Editing a nanobody against ketohydroxyglutarate aldolase

The target, ketohydroxyglutarate aldolase from Azospirillaceae (possibly just one domain): MPKITVNVLIADDKMDKFDEVIRACRRAGLQVEQEMPLTGTVTGLIESDVFDSLREIEGVSAVEVSRHIRTPPPIDQIQ

The starting nanobody: QVQLVESGGGLAKPGGSLRLSCVATGTIDPSVLWGWYRQAPGKDRELVAEINGFLQTNYADSVKGRFTISRDDAKNAVYLQMSDLKSEDTAVYYCNIFDLPRRGGRLKIEEYWGQGTRVTVSS

Structure prediction before any mutation:
Amino acid sequence: MPKITVNVLIADDKMDKFDEVIRACRRAGLQVEQEMPLTGTVTGLIESDVFDSLREIEGVSAVEVSRHIRTPPPIDQIQ
Amino acid sequence: QVQLVESGGGLAKPGGSLRLSCVATGTIDPSVLWGWYRQAPGKDRELVAEINGFLQTNYADSVKGRFTISRDDAKNAVYLQMSDLKSEDTAVYYCNIFDLPRRGGRLKIEEYWGQGTRVTVSS
Repeated sequence: MPKITVNVLIADDKMDKFDEVIRACRRAGLQVEQEMPLTGTVTGLIESDVFDSLREIEGVSAVEVSRHIRTPPPIDQIQ
Repeated sequence: QVQLVESGGGLAKPGGSLRLSCVATGTIDPSVLWGWYRQAPGKDRELVAEINGFLQTNYADSVKGRFTISRDDAKNAVYLQMSDLKSEDTAVYYCNIFDLPRRGGRLKIEEYWGQGTRVTVSS
């Protein structure tokens, strides 16, 4: 299946367990590309047929599909 | 309840090889994330390698190209092939299973650890 880029938002009340929620995302098949602990966001690649499972993980408040093709994550554009 | 038993640790010389094994008892979801962690004296436990049910792997930078993780779901086992061993690889190595069983409509974290197997690399 084709991989898609997703943004995973960690729930505010689970910010103290940010690393554990990311490991849960990896267990669910997310290839993590960037972690932004201050905003509670992780970005990565996942197979299109399994990404909905990320929404069911305790500690994940939202999963958004990125429609940008091969652009760097915003944090990588440090001037 | 899942129990993890590591084996294969021991004494090695620099440049040598060891193969660690970890076998789980009980029923294991094939989607679990298996991991190897290590803890050297006076240091925090650190990730060495992990592999999920999609066979995606993640390695610590310090072991890339030298260590290989693999899994055998028929045997409820994970392996770590350690090559080109260095003195800084000396540590207790721990097997880990990270699972997400459904609890009350959500996927909740459950984690299991082995007791560890000692690896010593000395000149």

The site centered on a target helix carrying Glu20, Arg23, Ala24, Arg26 and Arg27, flanked by the stretches from Gly29 to Val32 and Ser53 to Val60. Numbering is sequential along each chain, with no antibody scheme. Every structure and outcome here was computed, and none was measured. Each mutant was built on the baseline, meaning the best design so far.

Mutant 1 was Glu111→Tyr, in CDR3. The glutamate formed a salt bridge with target Arg23 but sat near the like-charged Glu20. Against the baseline, the variant tied on predicted affinity and was not kept. Tyrosine only grazed Glu20, while binder Leu33, Tyr37 and Glu50 gained contacts with Arg23. Those gains and the relieved repulsion may have offset the lost bridge.

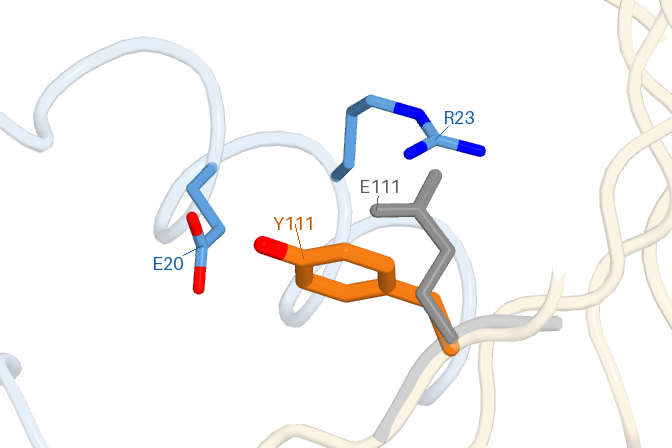
Glu111→Tyr beside target Glu20 and Arg23, with the old side chain gray, the new one orange and target residues blue. Here and below, any dashes link polar atoms that lie close in one sampled model; the text goes by what most predictions agree on, which may be fewer bonds.

Mutant 2 was Glu50→Asp/Asn52→Ala, in CDR2. Glu50 paired with target Arg26, and Asn52 hydrogen-bonded to that arginine's backbone. The variant was predicted to bind more strongly and became the baseline. Asp50 kept the salt bridge, Ala52 hardly touched Arg26, and binder Ser31 and Leu33 gained packing against the helix arginines, although Leu107 lost contacts with target Ile57 and Glu58. Smaller side chains perhaps let the helix settle closer, but neither edit was tested alone.

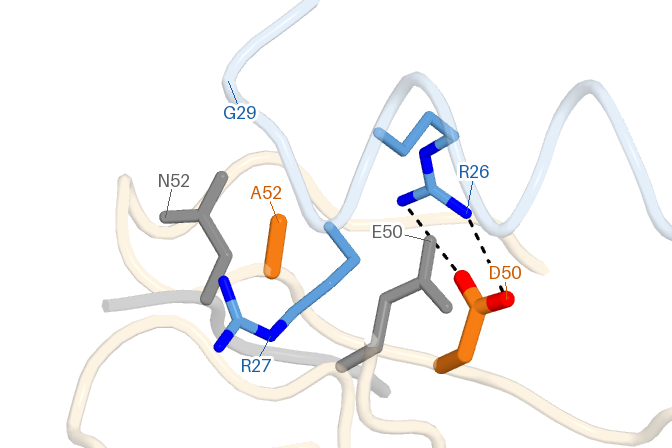
Glu50→Asp/Asn52→Ala with target Arg26, Arg27 and Gly29.

Mutant 3 was Leu100→Glu, in CDR3, where leucine packed against target Ala24, Arg27 and Ile57. This edit greatly worsened predicted binding, and no reliable pose emerged. Burying a carboxylate in that largely nonpolar patch was probably costly, even with an arginine nearby.

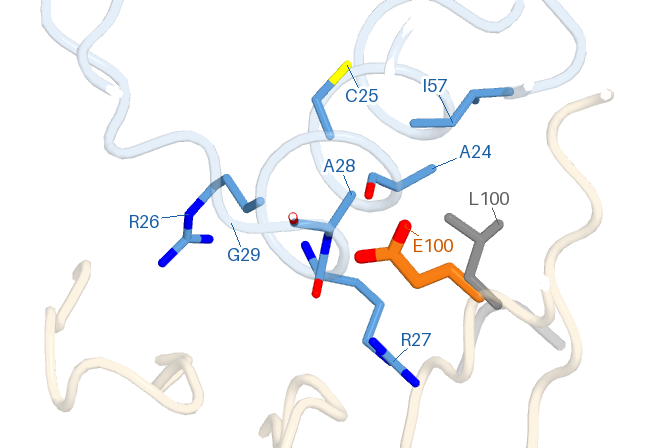
Leu100→Glu overlaid on the baseline pose, with target Ala24, Arg27 and Ile57.

Mutant 4 was Asp29→Gly, in CDR1, replacing a salt-bridge partner of target Arg27. Honestly, the model looked like a step backward, and its placement was uncertain. Glycine cannot supply the charge pairing and may also have loosened the loop.

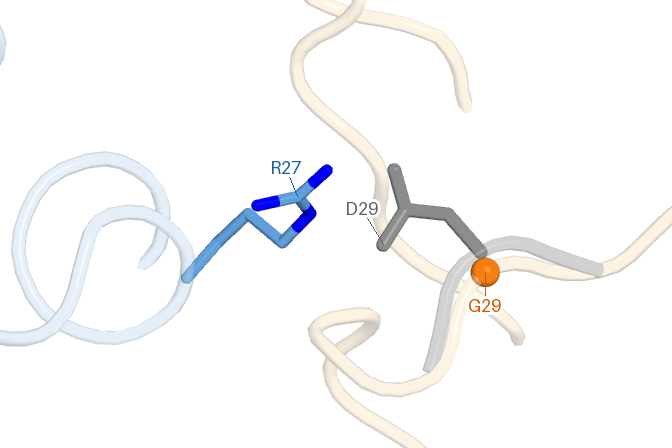
Asp29→Gly next to target Arg27.

Mutant 5 was Phe98→Gln/Leu107→Ser, in CDR3. Phe98 lay across target Glu20, Arg23, Ala24 and Arg27, and Leu107 rested on Glu56. The predicted grip was far looser than before, with no dependable binding mode. Both edits traded nonpolar surface for polar groups, a likely cause, though their shares could not be separated.

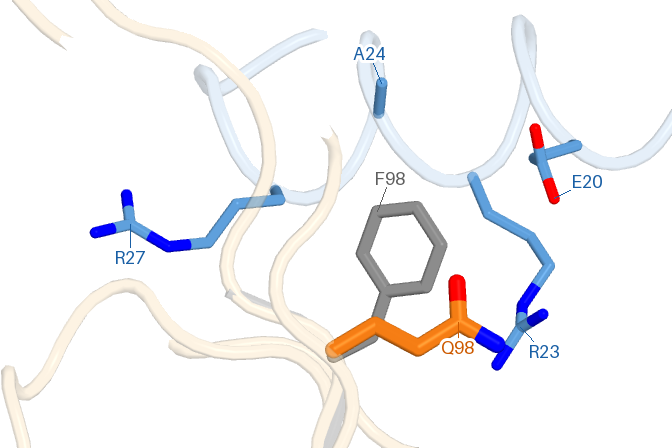
Phe98→Gln overlaid on the baseline pose, with target Glu20, Arg23, Ala24 and Arg27.

Mutant 6 was Ser31→Gln, in CDR1, where serine leaned on target Arg27. The modelled interface was plausibly more stable, and this became the baseline. Binder Gln31 made a backbone hydrogen bond to Arg27. Serine had done the same in the starting design, so the contacts did not fully explain the gain.

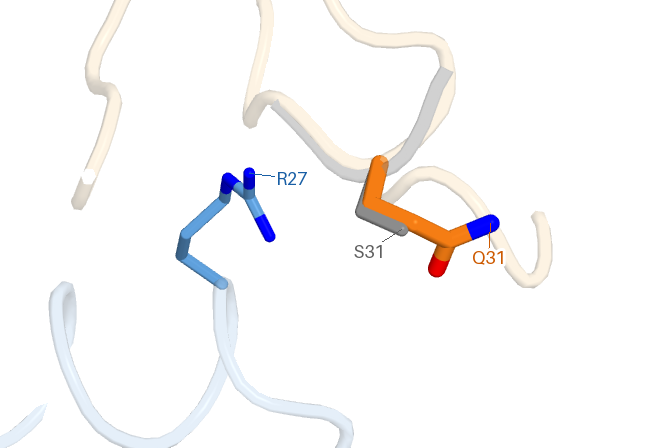
Binder Ser31→Gln beside target Arg27.

Mutant 7 was Asp99→Tyr, in CDR3, at another salt bridge to target Arg27. The variant lost heavily on predicted affinity and could not be placed with confidence. A bulky neutral ring was presumably a poor substitute for a compact acid beside that arginine.

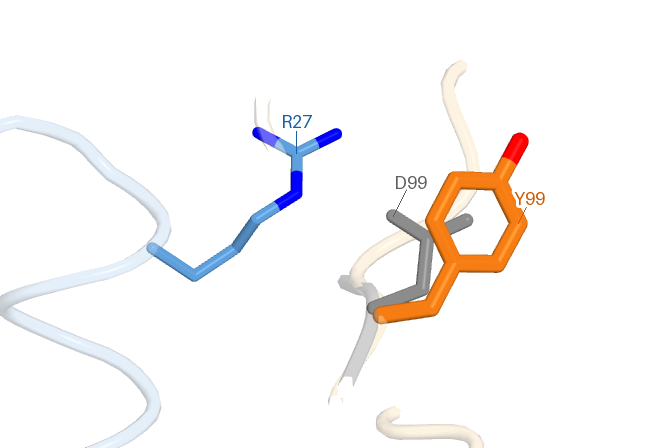
Asp99→Tyr overlaid on the baseline pose, with target Arg27.

Mutant 8 was Gln31→Asn, shortening the binder residue whose backbone bonded to target Arg27. It seemed, computationally, to bind about as strongly as the baseline, so glutamine stayed. Asparagine made little contact with Arg27, suggesting that the hydrogen bond mattered little in itself.

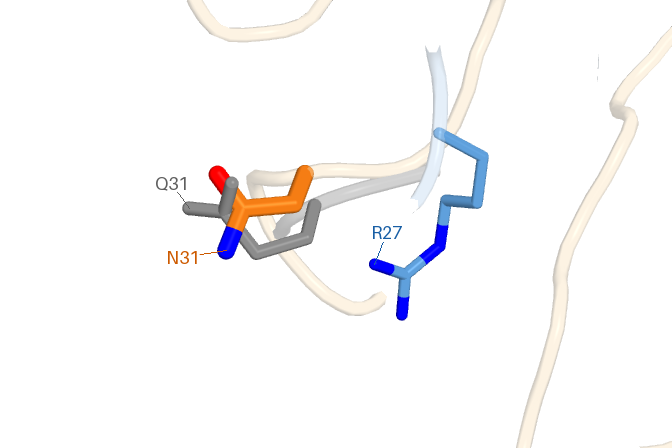
Binder Gln31→Asn near target Arg27.

Mutant 9 was Glu111→Asp, back at the acid between target Arg23 and Glu20. Predicted binding worsened sharply, leaving no trustworthy pose. The shorter acid may have reached Arg23 poorly while still repelling Glu20. Neutral tyrosine, tolerated on an earlier baseline, would have escaped that repulsion.

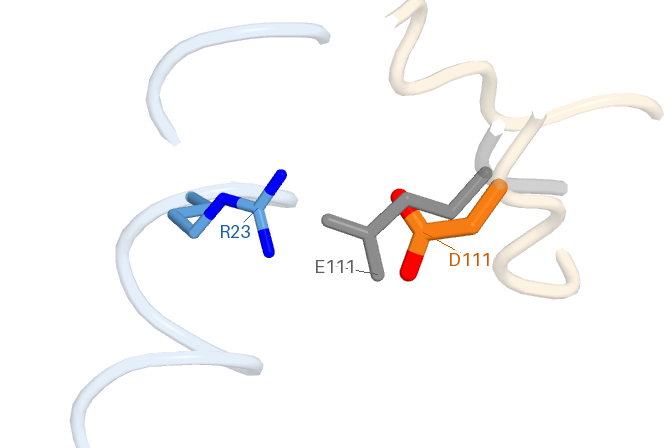
Glu111→Asp with target Arg23.

Mutant 10 was Leu33→Gln, in CDR1, where leucine packed on target Arg23. The prediction looked like a big step backward, with the docking unresolved. An arginine's stem offers nonpolar surface, which leucine probably covered better than a polar amide could.

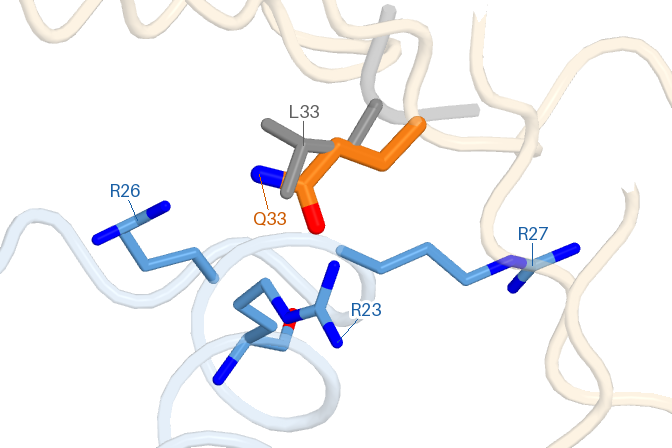
Leu33→Gln among target Arg23, Arg26 and Arg27.

Mutant 11 was Leu100→Tyr, at a leucine then touching target Ala24 and Ile57. The computed grip was much looser, and no convincing complex formed. Given the glutamate result too, this patch seemed to suit a modest hydrophobe, with tyrosine perhaps too large or too polar at its tip.

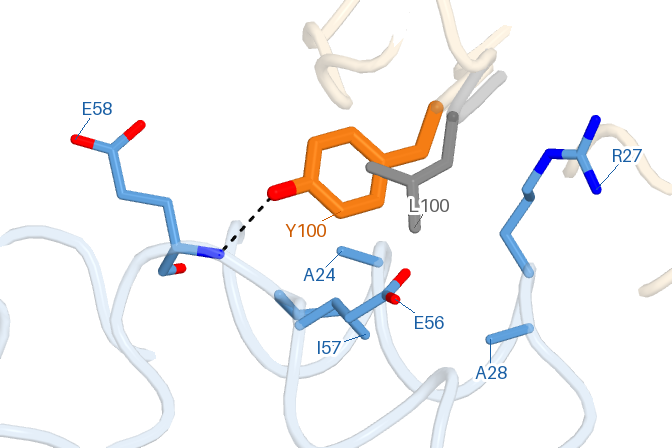
Leu100→Tyr with target Ala24, Arg27, Ala28 and Ile57.

Mutant 12 was Asp29→Pro, again replacing the CDR1 acid paired with target Arg27. The predicted interface was far less stable, and its geometry unreliable. Proline, like glycine, removed the charge, and its rigid ring may additionally have distorted the loop.

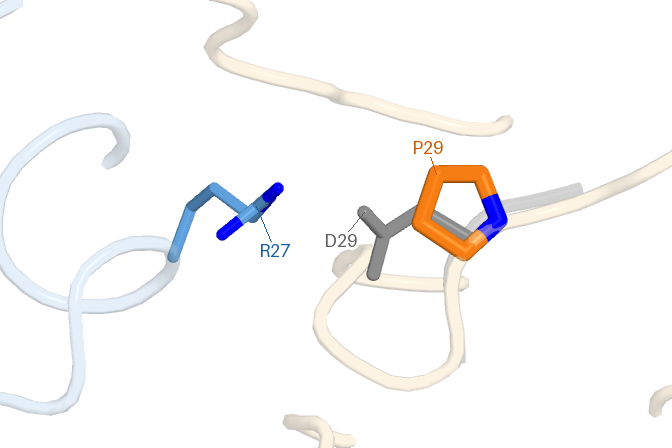
Asp29→Pro next to target Arg27.

Mutant 13 was Arg102→Trp, in CDR3, where arginine formed a salt bridge with target Glu56. The variant lost badly on predicted affinity, without a credible pose. Tryptophan's uncharged bulk likely could not replace the pairing with that acid.

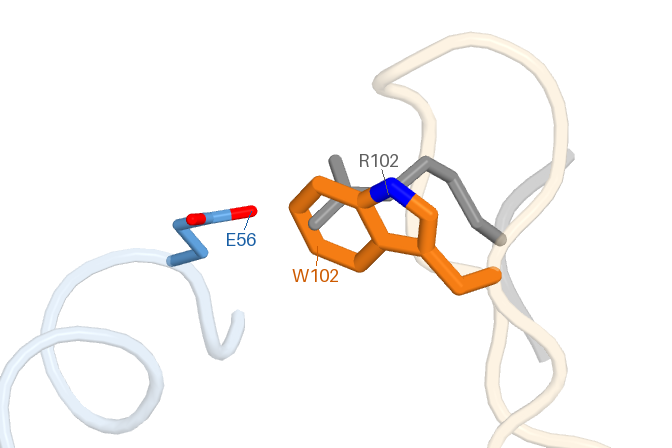
Arg102→Trp overlaid on the baseline pose, with target Glu56.

Mutant 14 was Asp50→Glu/Ile109→Val. Binder Asp50 bridged to target Arg26, and Ile109, in CDR3, packed on Glu20. The variant was expected to bind much less strongly, and its orientation was uncertain. Glutamate had bridged to Arg26 in the starting design but might have fitted differently beside Ala52, or valine might have been too short to pack. Either edit could have been responsible.

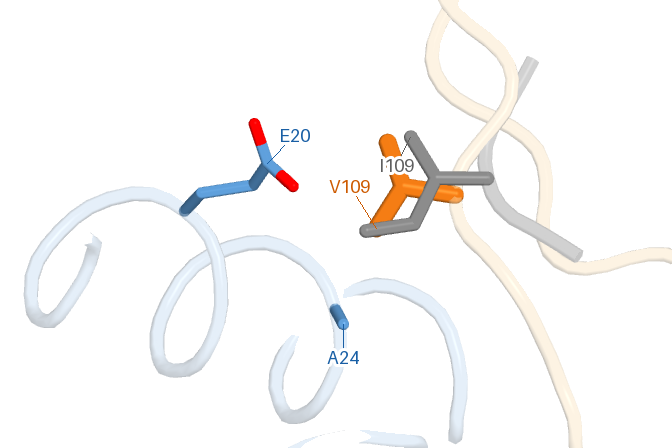
Ile109→Val with target Glu20 and Ala24.

Mutant 15 was Phe98→Leu, at the ring covering target Glu20, Arg23, Ala24 and Arg27. This edit improved predicted binding and gave a new baseline. Leucine kept all that packing except at Glu20. Meanwhile, binder Leu100 reached target Ala28, Arg106 hydrogen-bonded to the backbone of target Ile57, and Leu107 touched target Ser53. A smaller hydrophobe apparently let CDR3 seat more snugly.

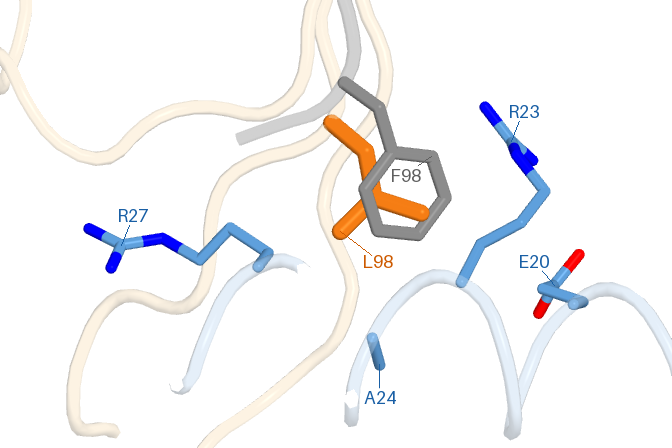
Phe98→Leu against target Glu20, Arg23, Ala24 and Arg27.

Mutant 16 was Asp50→Tyr/Thr57→Asp, in CDR2. Asp50 paired with target Arg26, which binder Thr57 only brushed. The model looked like a major step backward and offered no firm pose. Losing the salt bridge, with the relocated acid unable to compensate, was one plausible reading, but the edits were not separated.

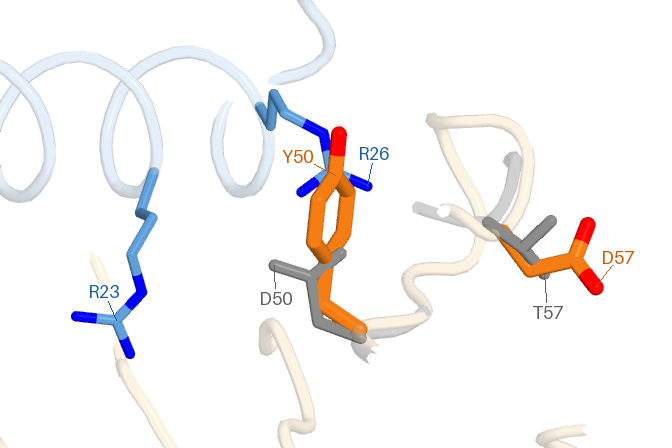
Asp50→Tyr/Thr57→Asp overlaid on the baseline pose, with target Arg23 and Arg26.

Mutant 17 was Leu100→Lys/Gly105→Tyr, in CDR3. Leu100 nestled against target Ala24, Arg27, Ala28 and Ile57, while Gly105 scarcely met Glu56. The predicted grip was far looser, with no well-defined complex. Lysine would have put positive charge in a nonpolar patch beside Arg27, consistent with the other losses here, though replacing the flexible glycine could also have hurt.

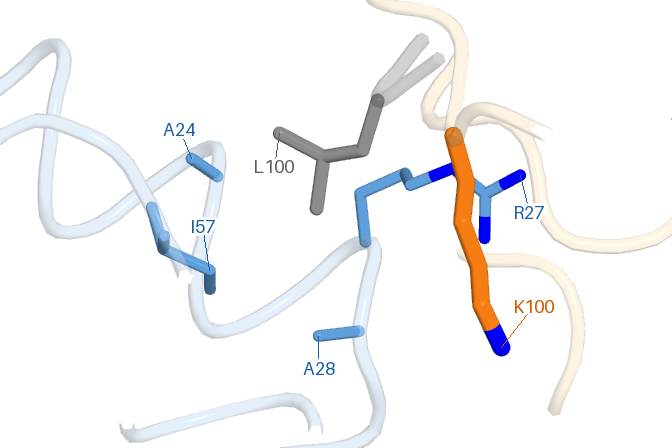
Leu100→Lys overlaid on the baseline pose, with target Ala24, Arg27, Ala28 and Ile57.

The best design was mutant 15, carrying Ser31→Gln/Glu50→Asp/Asn52→Ala/Phe98→Leu. It was predicted to bind far better than the starting nanobody, with moderate confidence in its interface.

Its sequence: QVQLVESGGGLAKPGGSLRLSCVATGTIDPQVLWGWYRQAPGKDRELVADIAGFLQTNYADSVKGRFTISRDDAKNAVYLQMSDLKSEDTAVYYCNILDLPRRGGRLKIEEYWGQGTRVTVSS

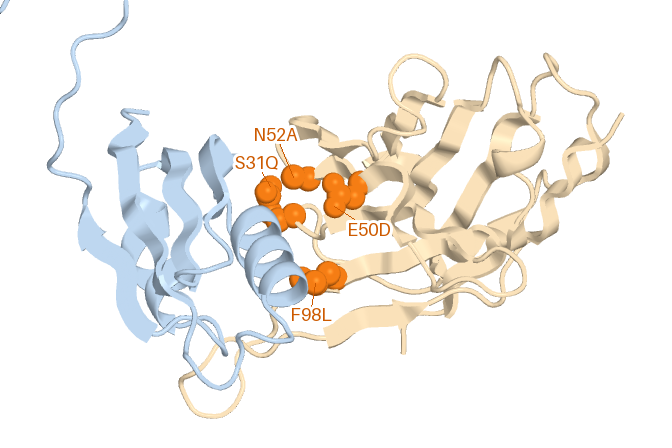
The final complex, with the target pale blue, the binder pale orange and side chains differing from the start as orange spheres.

Overall, the predictions favored a nonpolar center ringed by complementary charges. Binder positions 33, 98 and 100 suited leucine, covering target Ala24, Ala28, Ile57 and the stems of Arg23 and Arg27. Around them, the models preferred aspartates at 29 and 99 for target Arg27 and arginine at 102 for target Glu56. Asp50 facing target Arg26, Ala52 beside it, and Leu107 and Ile109 packing along the site also featured, although these were only tested in paired edits.

Binder position 31 did about equally well with glutamine or asparagine, and position 111 tolerated glutamate or, early on, tyrosine. The predictions argued against polar, charged or oversized side chains in the center, removing the charges at 29, 99 or 102, and shortening Glu111 to aspartate.